User: The chemical problem at this site on gamma-glutamylcyclotransferase, from Gammaproteobacteria, is that it is both greasy and charged: an exposed tryptophan and proline sit among several arginines and a few acids. How does a small helical binder satisfy both? Here are the sequences.

Target: MTIRVAVYGTLKKGLSNAHYLEHAHYLGTDCLTDIVLYDLGPWPGARLEASLGIDVEVYEIDTNQLQQLDELEDYDAIEPRNGMYDRIQIETRFGLAWVYLYLLPVEGRPRICSGGWLPGEGRDHRNMNDMEETTI

Starting binder: SPILALALDFLDYAEDVYLHKLEMINERKDLSGEEKEKEKEELRKKYEKVVREIKENAEELVAKGETEEKAHAVFADLVHHKMQ

Predicted starting complex, target first:
Amino acid sequence: MTIRVAVYGTLKKGLSNAHYLEHAHYLGTDCLTDIVLYDLGPWPGARLEASLGIDVEVYEIDTNQLQQLDELEDYDAIEPRNGMYDRIQIETRFGLAWVYLYLLPVEGRPRICSGGWLPGEGRDHRNMNDMEETTI
Amino acid sequence: SPILALALDFLDYAEDVYLHKLEMINERKDLSGEEKEKEKEELRKKYEKVVREIKENAEELVAKGETEEKAHAVFADLVHHKMQ
């Protein structure tokens, strides 16, 4: 069974959790306008909101790898509200892929409307994406 | 110190996780009040341990001159294994 995941944060190549995907089949990059990122401090969280395009890496994974990612993201398949992230299928250039969505309030968190989460830049480290904080 | 600033970020995040999970326990319709208090106490113990370990590891990492990347991995592991 073929499962795809699109990742925007610490699971990306060169970032702290990249090892979770080191044996996964890398498909390529995409730019998703269906999500926006919020800066949670140690890592980002996505919300299903229109954006100018968020850079993601897309991987083909198996069910065991998906289970490991669900544990990492604290996704509760029975009651997603009990966890820190939910996940949904979003269309990518490579087909439908799972995207993790942060569930807790984001009021006051810096909003990243374009680009993405970059290695080594710390907490003030959105590339071009801190130009605007907008409520839609 | 970059490591100490990072530790503060992780402590802030851990508090958000703790408060969220407390609220989820309060909303459980399948638990009695006594059962809810027991689950909250177990959650509190996990949270306090994570807070303590982040602080202790931050001091050790600074003392050893470790990188911010290493510190991030250490703190992330504590949150993932102890809070979730």
């Amino acid at each position: 069974m073929t499962i795809r995941v699109a990742v925007y944060g610490t699971l990306k190549k060169g970032l702290s959790n990249a090892h979770y995907l080191e044996h996964a089949h890398y498909l390529g990059t995409d730019c998703l306008t269906d999500i926006v990122l919020y800066d949670l401090g140690p890592w980002p969280g996505a919300r299903l909101e229109a954006s100018l395009g968020i850079d993601v890496e897309v991987y083909e994974i198996d069910t065991n790898q998906l289970q490991q990612l669900d544990e990492l993201e604290d996704y509760d398949a029975i009651e997603p509200r009990n966890g820190m992230y939910d996940r949904i299928q979003i269309e990518t250039r490579f087909g439908l892929a799972w995207v993790y969505l942060y569930l807790l309030p984001v009021e006051g968190r810096p909003r990243i409307c374009s680009g993405g989460w970059l290695p080594g830049e710390g907490r003030d480290h959105r590339n071009m994406n801190d130009m605007e904080e907008t409520t839609i | 110190s970059p490591i100490l600033a990072l530790a503060l970020d992780f402590l802030d995040y851990a508090e958000d996780v703790y408060l969220h999970k407390l609220e989820m326990i309060n909303e459980r319709k399948d638990l009695s009040g006594e059962e809810k208090e027991k689950e909250k106490e177990e959650l509190r113990k996990k949270y306090e341990k994570v807070v303590r370990e982040i602080k202790e590891n931050a001091e050790e990492l600074v003392a050893k001159g470790e990188t911010e990347e290493k510190a991030h991995a250490v703190f992330a592991d504590l949150v993932h294994h102890k809070m979730q």

Model: Every structure and binding effect discussed here is computed by a model, not measured in an experiment. In the starting model, the binder's helices 1 and 3 make nearly all the contacts. On helix 1, Phe10 and Tyr13 cover the target's Pro42 and Trp43, Asp9 pairs with Arg123, Asp12 and Asp16 both pair with Arg109, and Lys21 pairs with Asp74. On helix 3, His72, Ala76 and His80 lie against Trp43.

User: Take the first candidate, Leu6Lys with Phe10Tyr, both on helix 1. What happens?

Model: The pair is predicted to be strongly damaging, so the starting design stays the best design so far. Before the edits, Leu6 only grazes the target's Arg123, while Phe10 covers Pro42 and Trp43. Afterwards the model settles on no reliable placement, so new contacts can't be read. One possible reason is that Lys6 brings positive charge towards Arg123, but the edits aren't separated.

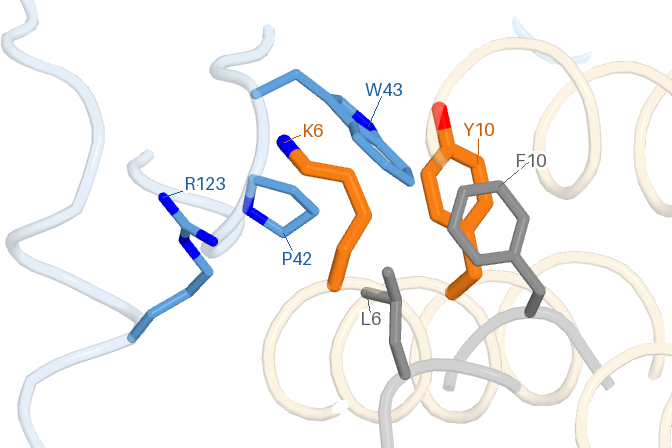
Close-up of Leu6Lys and Phe10Tyr, with old side chains gray, new ones orange and the target's Pro42, Trp43 and Arg123 blue. Dashes in these pictures mark polar contacts in a single prediction; the text counts only contacts that most of the models share.

User: The next candidate is Asp16Ala on helix 1 with Glu69Gln on helix 3. How does it fare?

Model: Predicted affinity increases, and both edits are carried forward. Asp16 gives up its salt bridge with the target's Arg109, and Ala16 makes only slight contact with Leu104. Residue 69 has no steady contact with the target in either form. The contacts don't explain the gain, though Asp12 is still there to pair with Arg109.

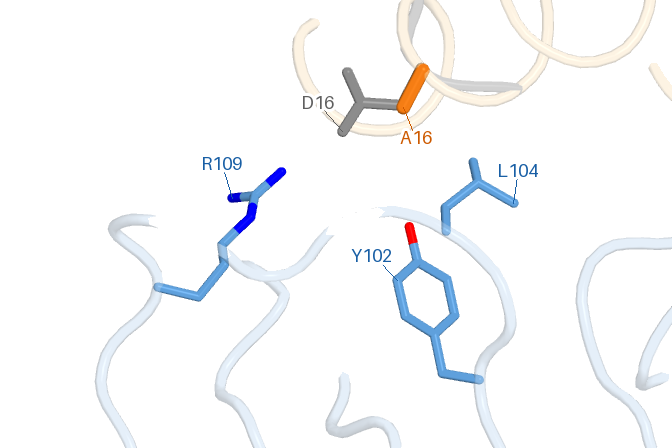
Close-up of Asp16Ala with the target's Tyr102, Leu104 and Arg109.

User: What does Ala5Glu do, near the start of helix 1?

Model: It is predicted to be tolerated, with affinity about the same, and it isn't carried forward. Ala5 has only a marginal contact with the target's Arg123. Glu5 could in principle attract an arginine, but the model shows it holding no steady contact, which probably explains why so little changes.

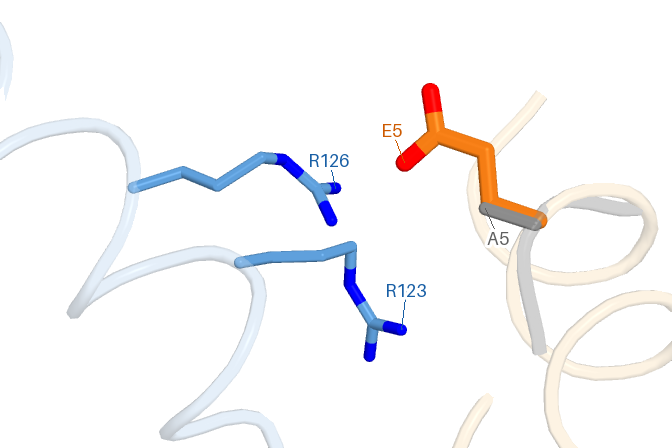
Close-up of Ala5Glu with the target's Arg123 and Arg126.

User: And Lys21Thr on helix 1 together with His80Met on helix 3?

Model: This candidate is predicted to destabilize the complex severely, and the best design so far is unchanged. Lys21 had a salt bridge with the target's Asp74 and a hydrogen bond to the backbone of Asn82; His80 lay against Trp43 and Leu72. The edited binder has no dependable modelled position. Threonine carries no charge to offer Asp74, which may contribute, but His80Met could matter as well.

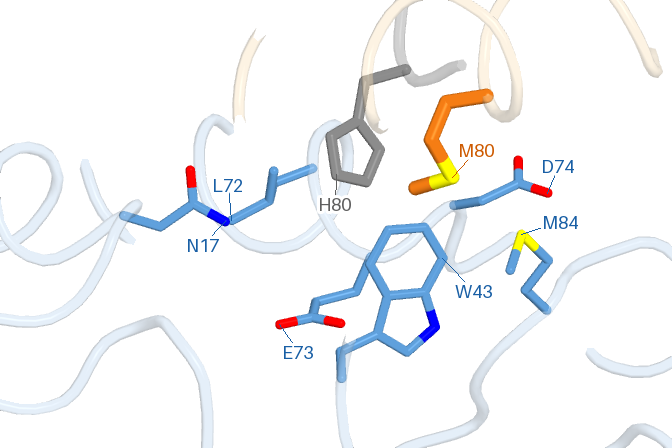
Close-up of His80Met with the target's Asn17, Trp43, Leu72, Glu73, Asp74 and Met84.

User: Does Phe10Tyr behave differently when it comes with Met24Gln, further along helix 1?

Model: No, predicted affinity again decreases greatly, and neither edit is kept. Phe10 had covered the target's Pro42 and Trp43, and Met24 had rested on Arg81 and Asn82. The model can't place the new version with confidence. Since Phe10Tyr is in both failed pairs, its added polar hydroxyl is a plausible suspect, and Met24Gln can't be judged from this candidate.

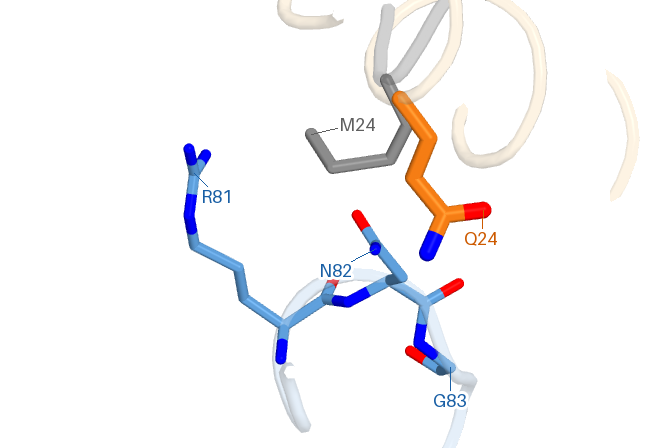
Close-up of Met24Gln, laid onto the earlier design's pose, with the target's Arg81, Asn82 and Gly83.

User: What about Ala5Leu on helix 1 with Ala76Met on helix 3?

Model: Together they are predicted to be highly damaging, so both are dropped. Leu5 gains contact with the target's Arg126, including a hydrogen bond from its own backbone, and Met76 still touches Trp43 as Ala76 did. But the whole binder shifts. Leu6 now reaches Pro42 and His80 reaches Met84, while Asp9 loses Arg123 and Gly41, and Asp12 loses Arg109. Losing two salt bridges probably outweighs the gains, whichever edit causes the shift.

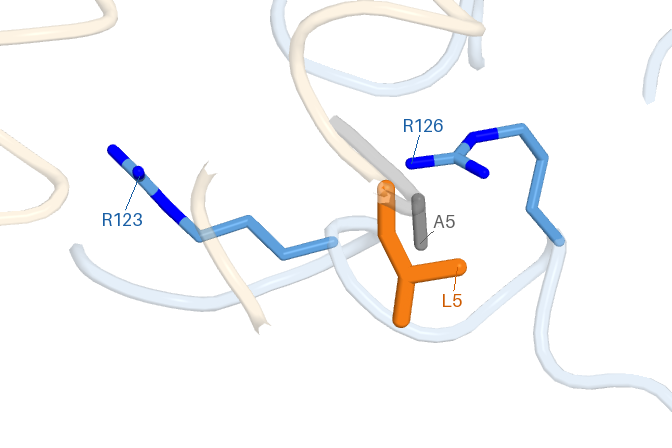
Close-up of Ala5Leu with the target's Arg123 and Arg126.

User: Now a single edit in the middle of helix 1: His20Gln?

Model: On its own it is predicted to be very damaging, and His20 stays. His20 makes hydrogen bonds to the backbone of the target's Arg81 and Gly83 and packs against Leu104. With Gln20, no trustworthy arrangement emerges. Glutamine is also polar and can hydrogen bond, so the contacts alone don't show why it fails.

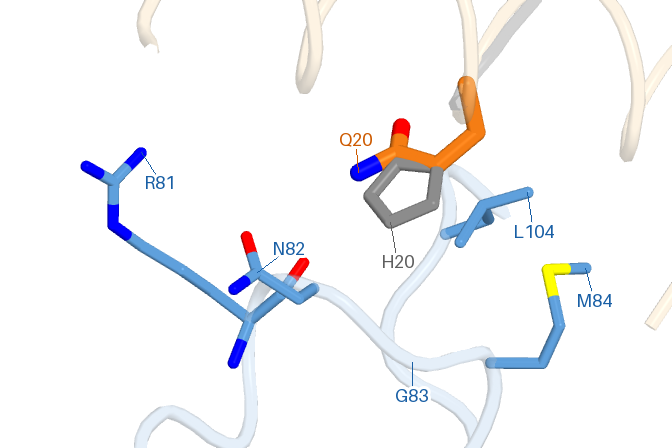
Close-up of His20Gln, laid onto the earlier design's pose, with the target's Arg81, Asn82, Gly83, Met84 and Leu104.

User: How about Ala16Trp on helix 1 with Gln84Arg at the binder's C-terminal end?

Model: Predicted affinity drops steeply, and the best design so far keeps Ala16 and Gln84. Ala16 has only a slight contact with the target's Leu104; Gln84 bonds to the backbone of Leu72 and lies against Asp74. The edited complex can't be modelled with confidence. Tryptophan is far bulkier than alanine and may not fit, but this pair can't show which edit does the harm.

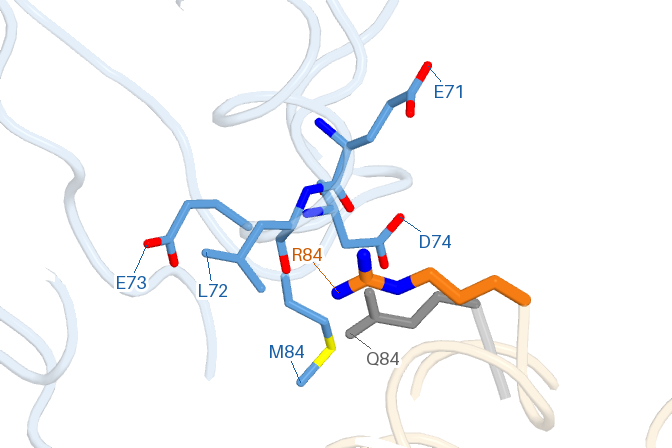
Close-up of Gln84Arg, laid onto the earlier design's pose, with the target's Glu71, Leu72, Glu73, Asp74 and Met84.

User: Asp12Asn on helix 1 and Ala76Ile on helix 3 come next. What is the result?

Model: The complex is predicted to be strongly destabilized, and neither edit is carried forward. Asp12 loses its salt bridge with the target's Arg109, and Asn12 finds no steady partner. Residue 76 moves from Trp43 to Leu72. The binder shifts too: Asp9 leaves Gly41, while Phe10 and Tyr13 leave Pro42. Asparagine's lack of charge likely accounts for the lost salt bridge, but the overall drop belongs to the pair.

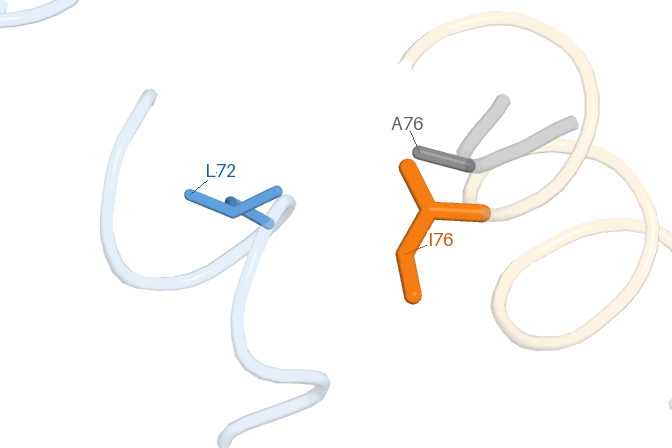
Close-up of Ala76Ile, with the old binder laid onto the new pose, and the target's Leu72.

User: What if two neighbours on helix 1 change at once, Asp9Ile and Phe10Lys?

Model: That is predicted to be severely damaging, and both original residues remain. Asp9 had a salt bridge with the target's Arg123 and contacts with Gly41 and Pro42; Phe10 covered Pro42 and Trp43. No convincing placement survives. The likely trouble is that the pair removes a negative charge near an arginine and an aromatic ring from a greasy patch, though the two effects can't be separated.

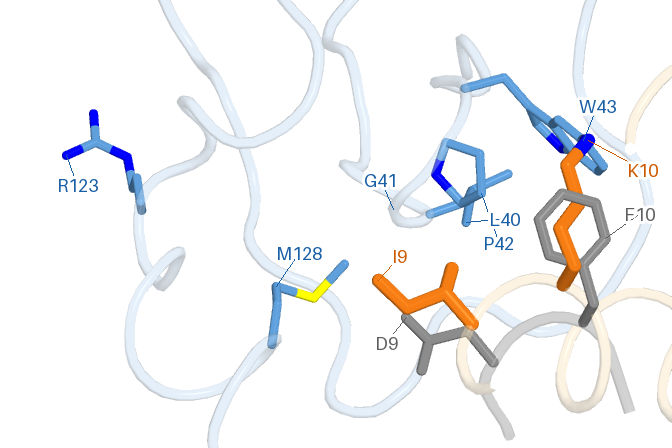
Close-up of Asp9Ile and Phe10Lys with the target's Leu40, Gly41, Pro42, Trp43, Arg123 and Met128.

User: And Phe10Asn alone?

Model: Predicted affinity falls far below that of the best design so far, so Phe10 stays. Here the model does place the binder: Asn10 still touches the target's Pro42 but loses Trp43. Tyr13 gains a hydrogen bond to Trp43, while Asp9 loses Pro42 and Gln84 loses its bond to the backbone of Leu72. A small polar side chain probably makes a poor replacement for a large greasy one here.

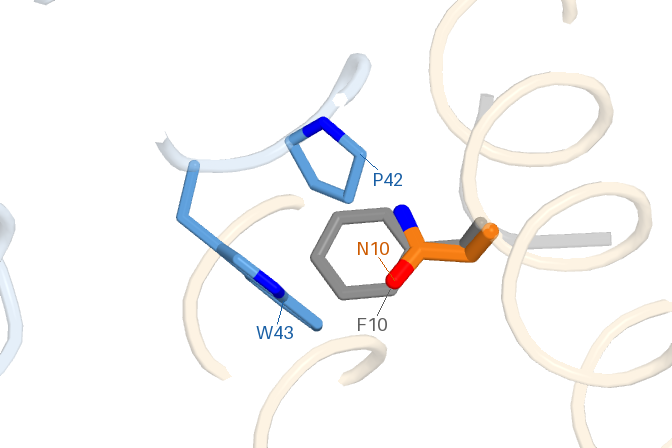
Close-up of Phe10Asn with the target's Pro42 and Trp43.

User: Next, Lys21Leu on helix 1 with Glu68Leu on helix 3?

Model: This pair is predicted to be very damaging, and it is set aside. Lys21 had its salt bridge with the target's Asp74 and its bond to the backbone of Asn82. Glu68 touched Glu121, a residue of like charge. The model gives no dependable pose. Leucine can't pair with Asp74, which may be part of the problem, but Glu68Leu isn't ruled out.

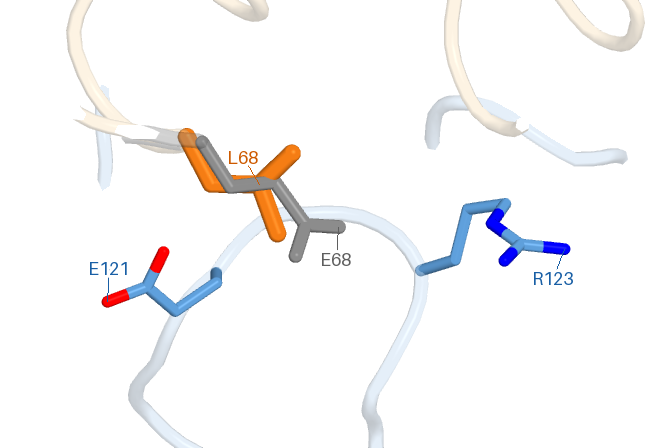
Close-up of Glu68Leu, laid onto the earlier design's pose, with the target's Glu121 and Arg123.

User: Back to position 20: what does His20Tyr do by itself?

Model: It is predicted to destabilize the complex by a wide margin, so histidine is retained. Tyr20 keeps the hydrogen bond to the backbone of the target's Arg81 and the contact with Leu104, but loses the bond to Gly83. Elsewhere, Tyr13 gains a hydrogen bond to Trp43, Asp9 loses Pro42 and Met24 loses Asn82. Tyrosine's larger size may disturb the fit, but these modest changes don't fully explain so large a drop.

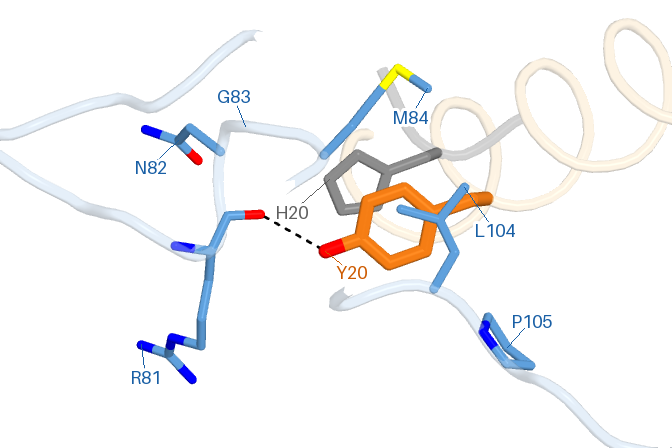
Close-up of His20Tyr with the target's Arg81, Asn82, Gly83, Met84, Leu104 and Pro105.

User: How does Phe10Leu fare in combination with His20Gln?

Model: Predicted affinity is much lower, and neither edit is adopted. The contacts of Phe10 with the target's Pro42 and Trp43, and those of His20 with Arg81, Gly83 and Leu104, can't be traced in any reliable new pose. His20Gln already fails alone, so this candidate says little about leucine at position 10.

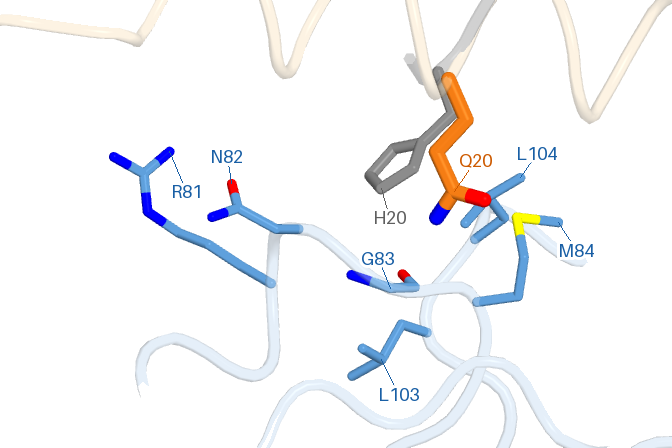
Close-up of His20Gln, laid onto the earlier design's pose, with the target's Arg81, Asn82, Gly83, Met84, Leu103 and Leu104.

User: Then Asp9Asn on helix 1 with Gln84Asn at the C-terminal end?

Model: The pair is predicted to be heavily damaging, and the best design so far stands. Asn9 keeps the target's Gly41 but loses Pro42 and Arg123, including the salt bridge. Asn84 still touches Asp74 but no longer bonds to the backbone of Leu72. Tyr13 gains a hydrogen bond to Trp43, which evidently doesn't compensate. Asparagine has no charge to hold Arg123, a likely contributor, though both edits cost contacts.

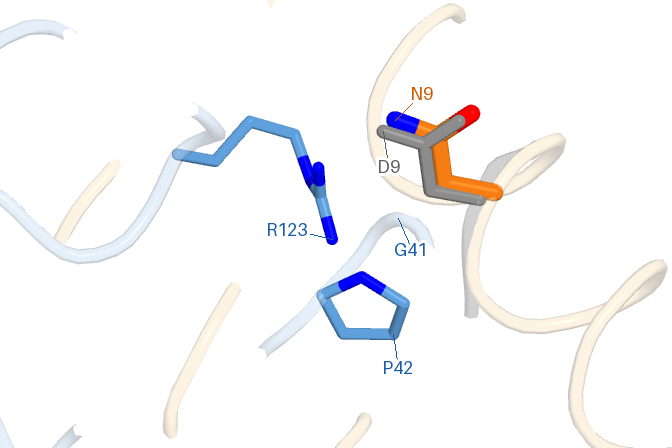
Close-up of Asp9Asn with the target's Gly41, Pro42 and Arg123.

User: What about Met24Arg on helix 1 with Met83Leu near the end of helix 3?

Model: The pair is predicted to be advantageous, and both edits join the best design so far. Arg24 still lies over the target's Arg81 and Asn82, and adds a hydrogen bond to Asn82. That bond may help, but Arg24 also sits near the like charge of Arg81, and the binder's Glu27 loses its salt bridge there. Residue 83 has no steady contact before or after, so the source of the gain stays uncertain.

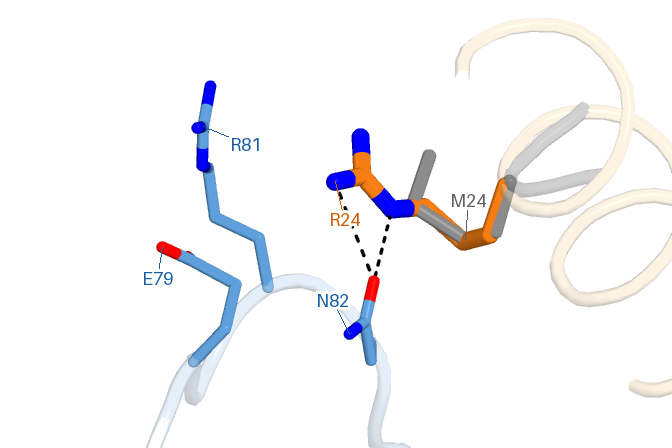
Close-up of Met24Arg with the target's Glu79, Arg81 and Asn82.

User: And His80Gln alone, on helix 3?

Model: It is predicted to stabilize the complex, and it is carried forward. Gln80 keeps the contacts with the target's Trp43 and Leu72 and adds a hydrogen bond to Asn17, a likely source of the gain. Nearby, Tyr13 now touches Tyr102 and His81 bonds to Tyr20, while His20 loses its contact with Met84.

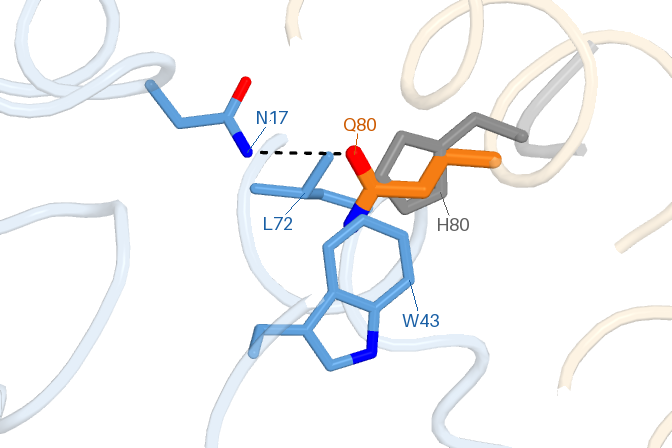
Close-up of His80Gln with the target's Asn17, Trp43 and Leu72.

User: Which design is the overall best, then?

Model: It is this last one, carrying Asp16Ala, Glu69Gln, Met24Arg, Met83Leu and His80Gln. Its predicted affinity is far above that of the starting design.

Best design: SPILALALDFLDYAEAVYLHKLERINERKDLSGEEKEKEKEELRKKYEKVVREIKENAEELVAKGETEQKAHAVFADLVQHKLQ

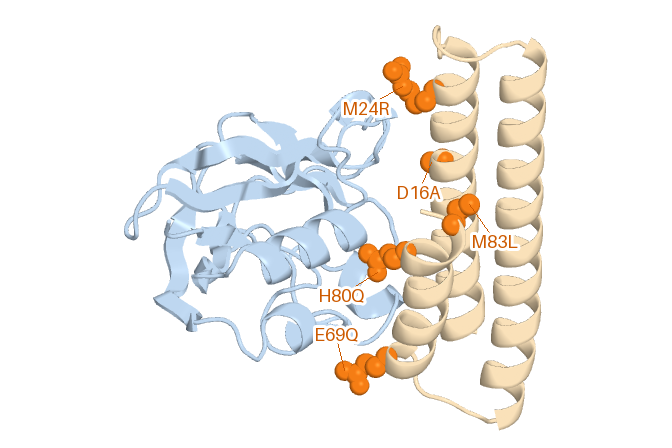
The whole final complex, with the target pale blue, the binder pale orange and the side chains that differ from the start as orange spheres.

User: So what does this target want from a binder?

Model: The predictions favor a large, greasy aromatic at position 10, over the target's Pro42 and Trp43. Asparagine fails there alone, and tyrosine, lysine and leucine fail in pairs. They also favor histidine at position 20, since glutamine and tyrosine each fail alone.

Around that core, they lean towards acids at 9 and 12, facing Arg123 or Arg126 and Arg109, and towards lysine at 21, facing Asp74. Those positions were only changed alongside others, so the evidence is weaker. The same caution applies to keeping a small alanine at 76 and glutamine at 84.

Not every charge pair is worth keeping: Asp16Ala gives one up within a favorable pair. At position 80, a polar side chain that can both lie against Trp43 and reach Asn17 looks best, and arginine at 24 is promising but not isolated. What to avoid, on these predictions, is replacing Phe10 or His20, stripping charge from the residues that face the target's arginines and Asp74, or counting a new contact as a gain when the binder shifts and loses others.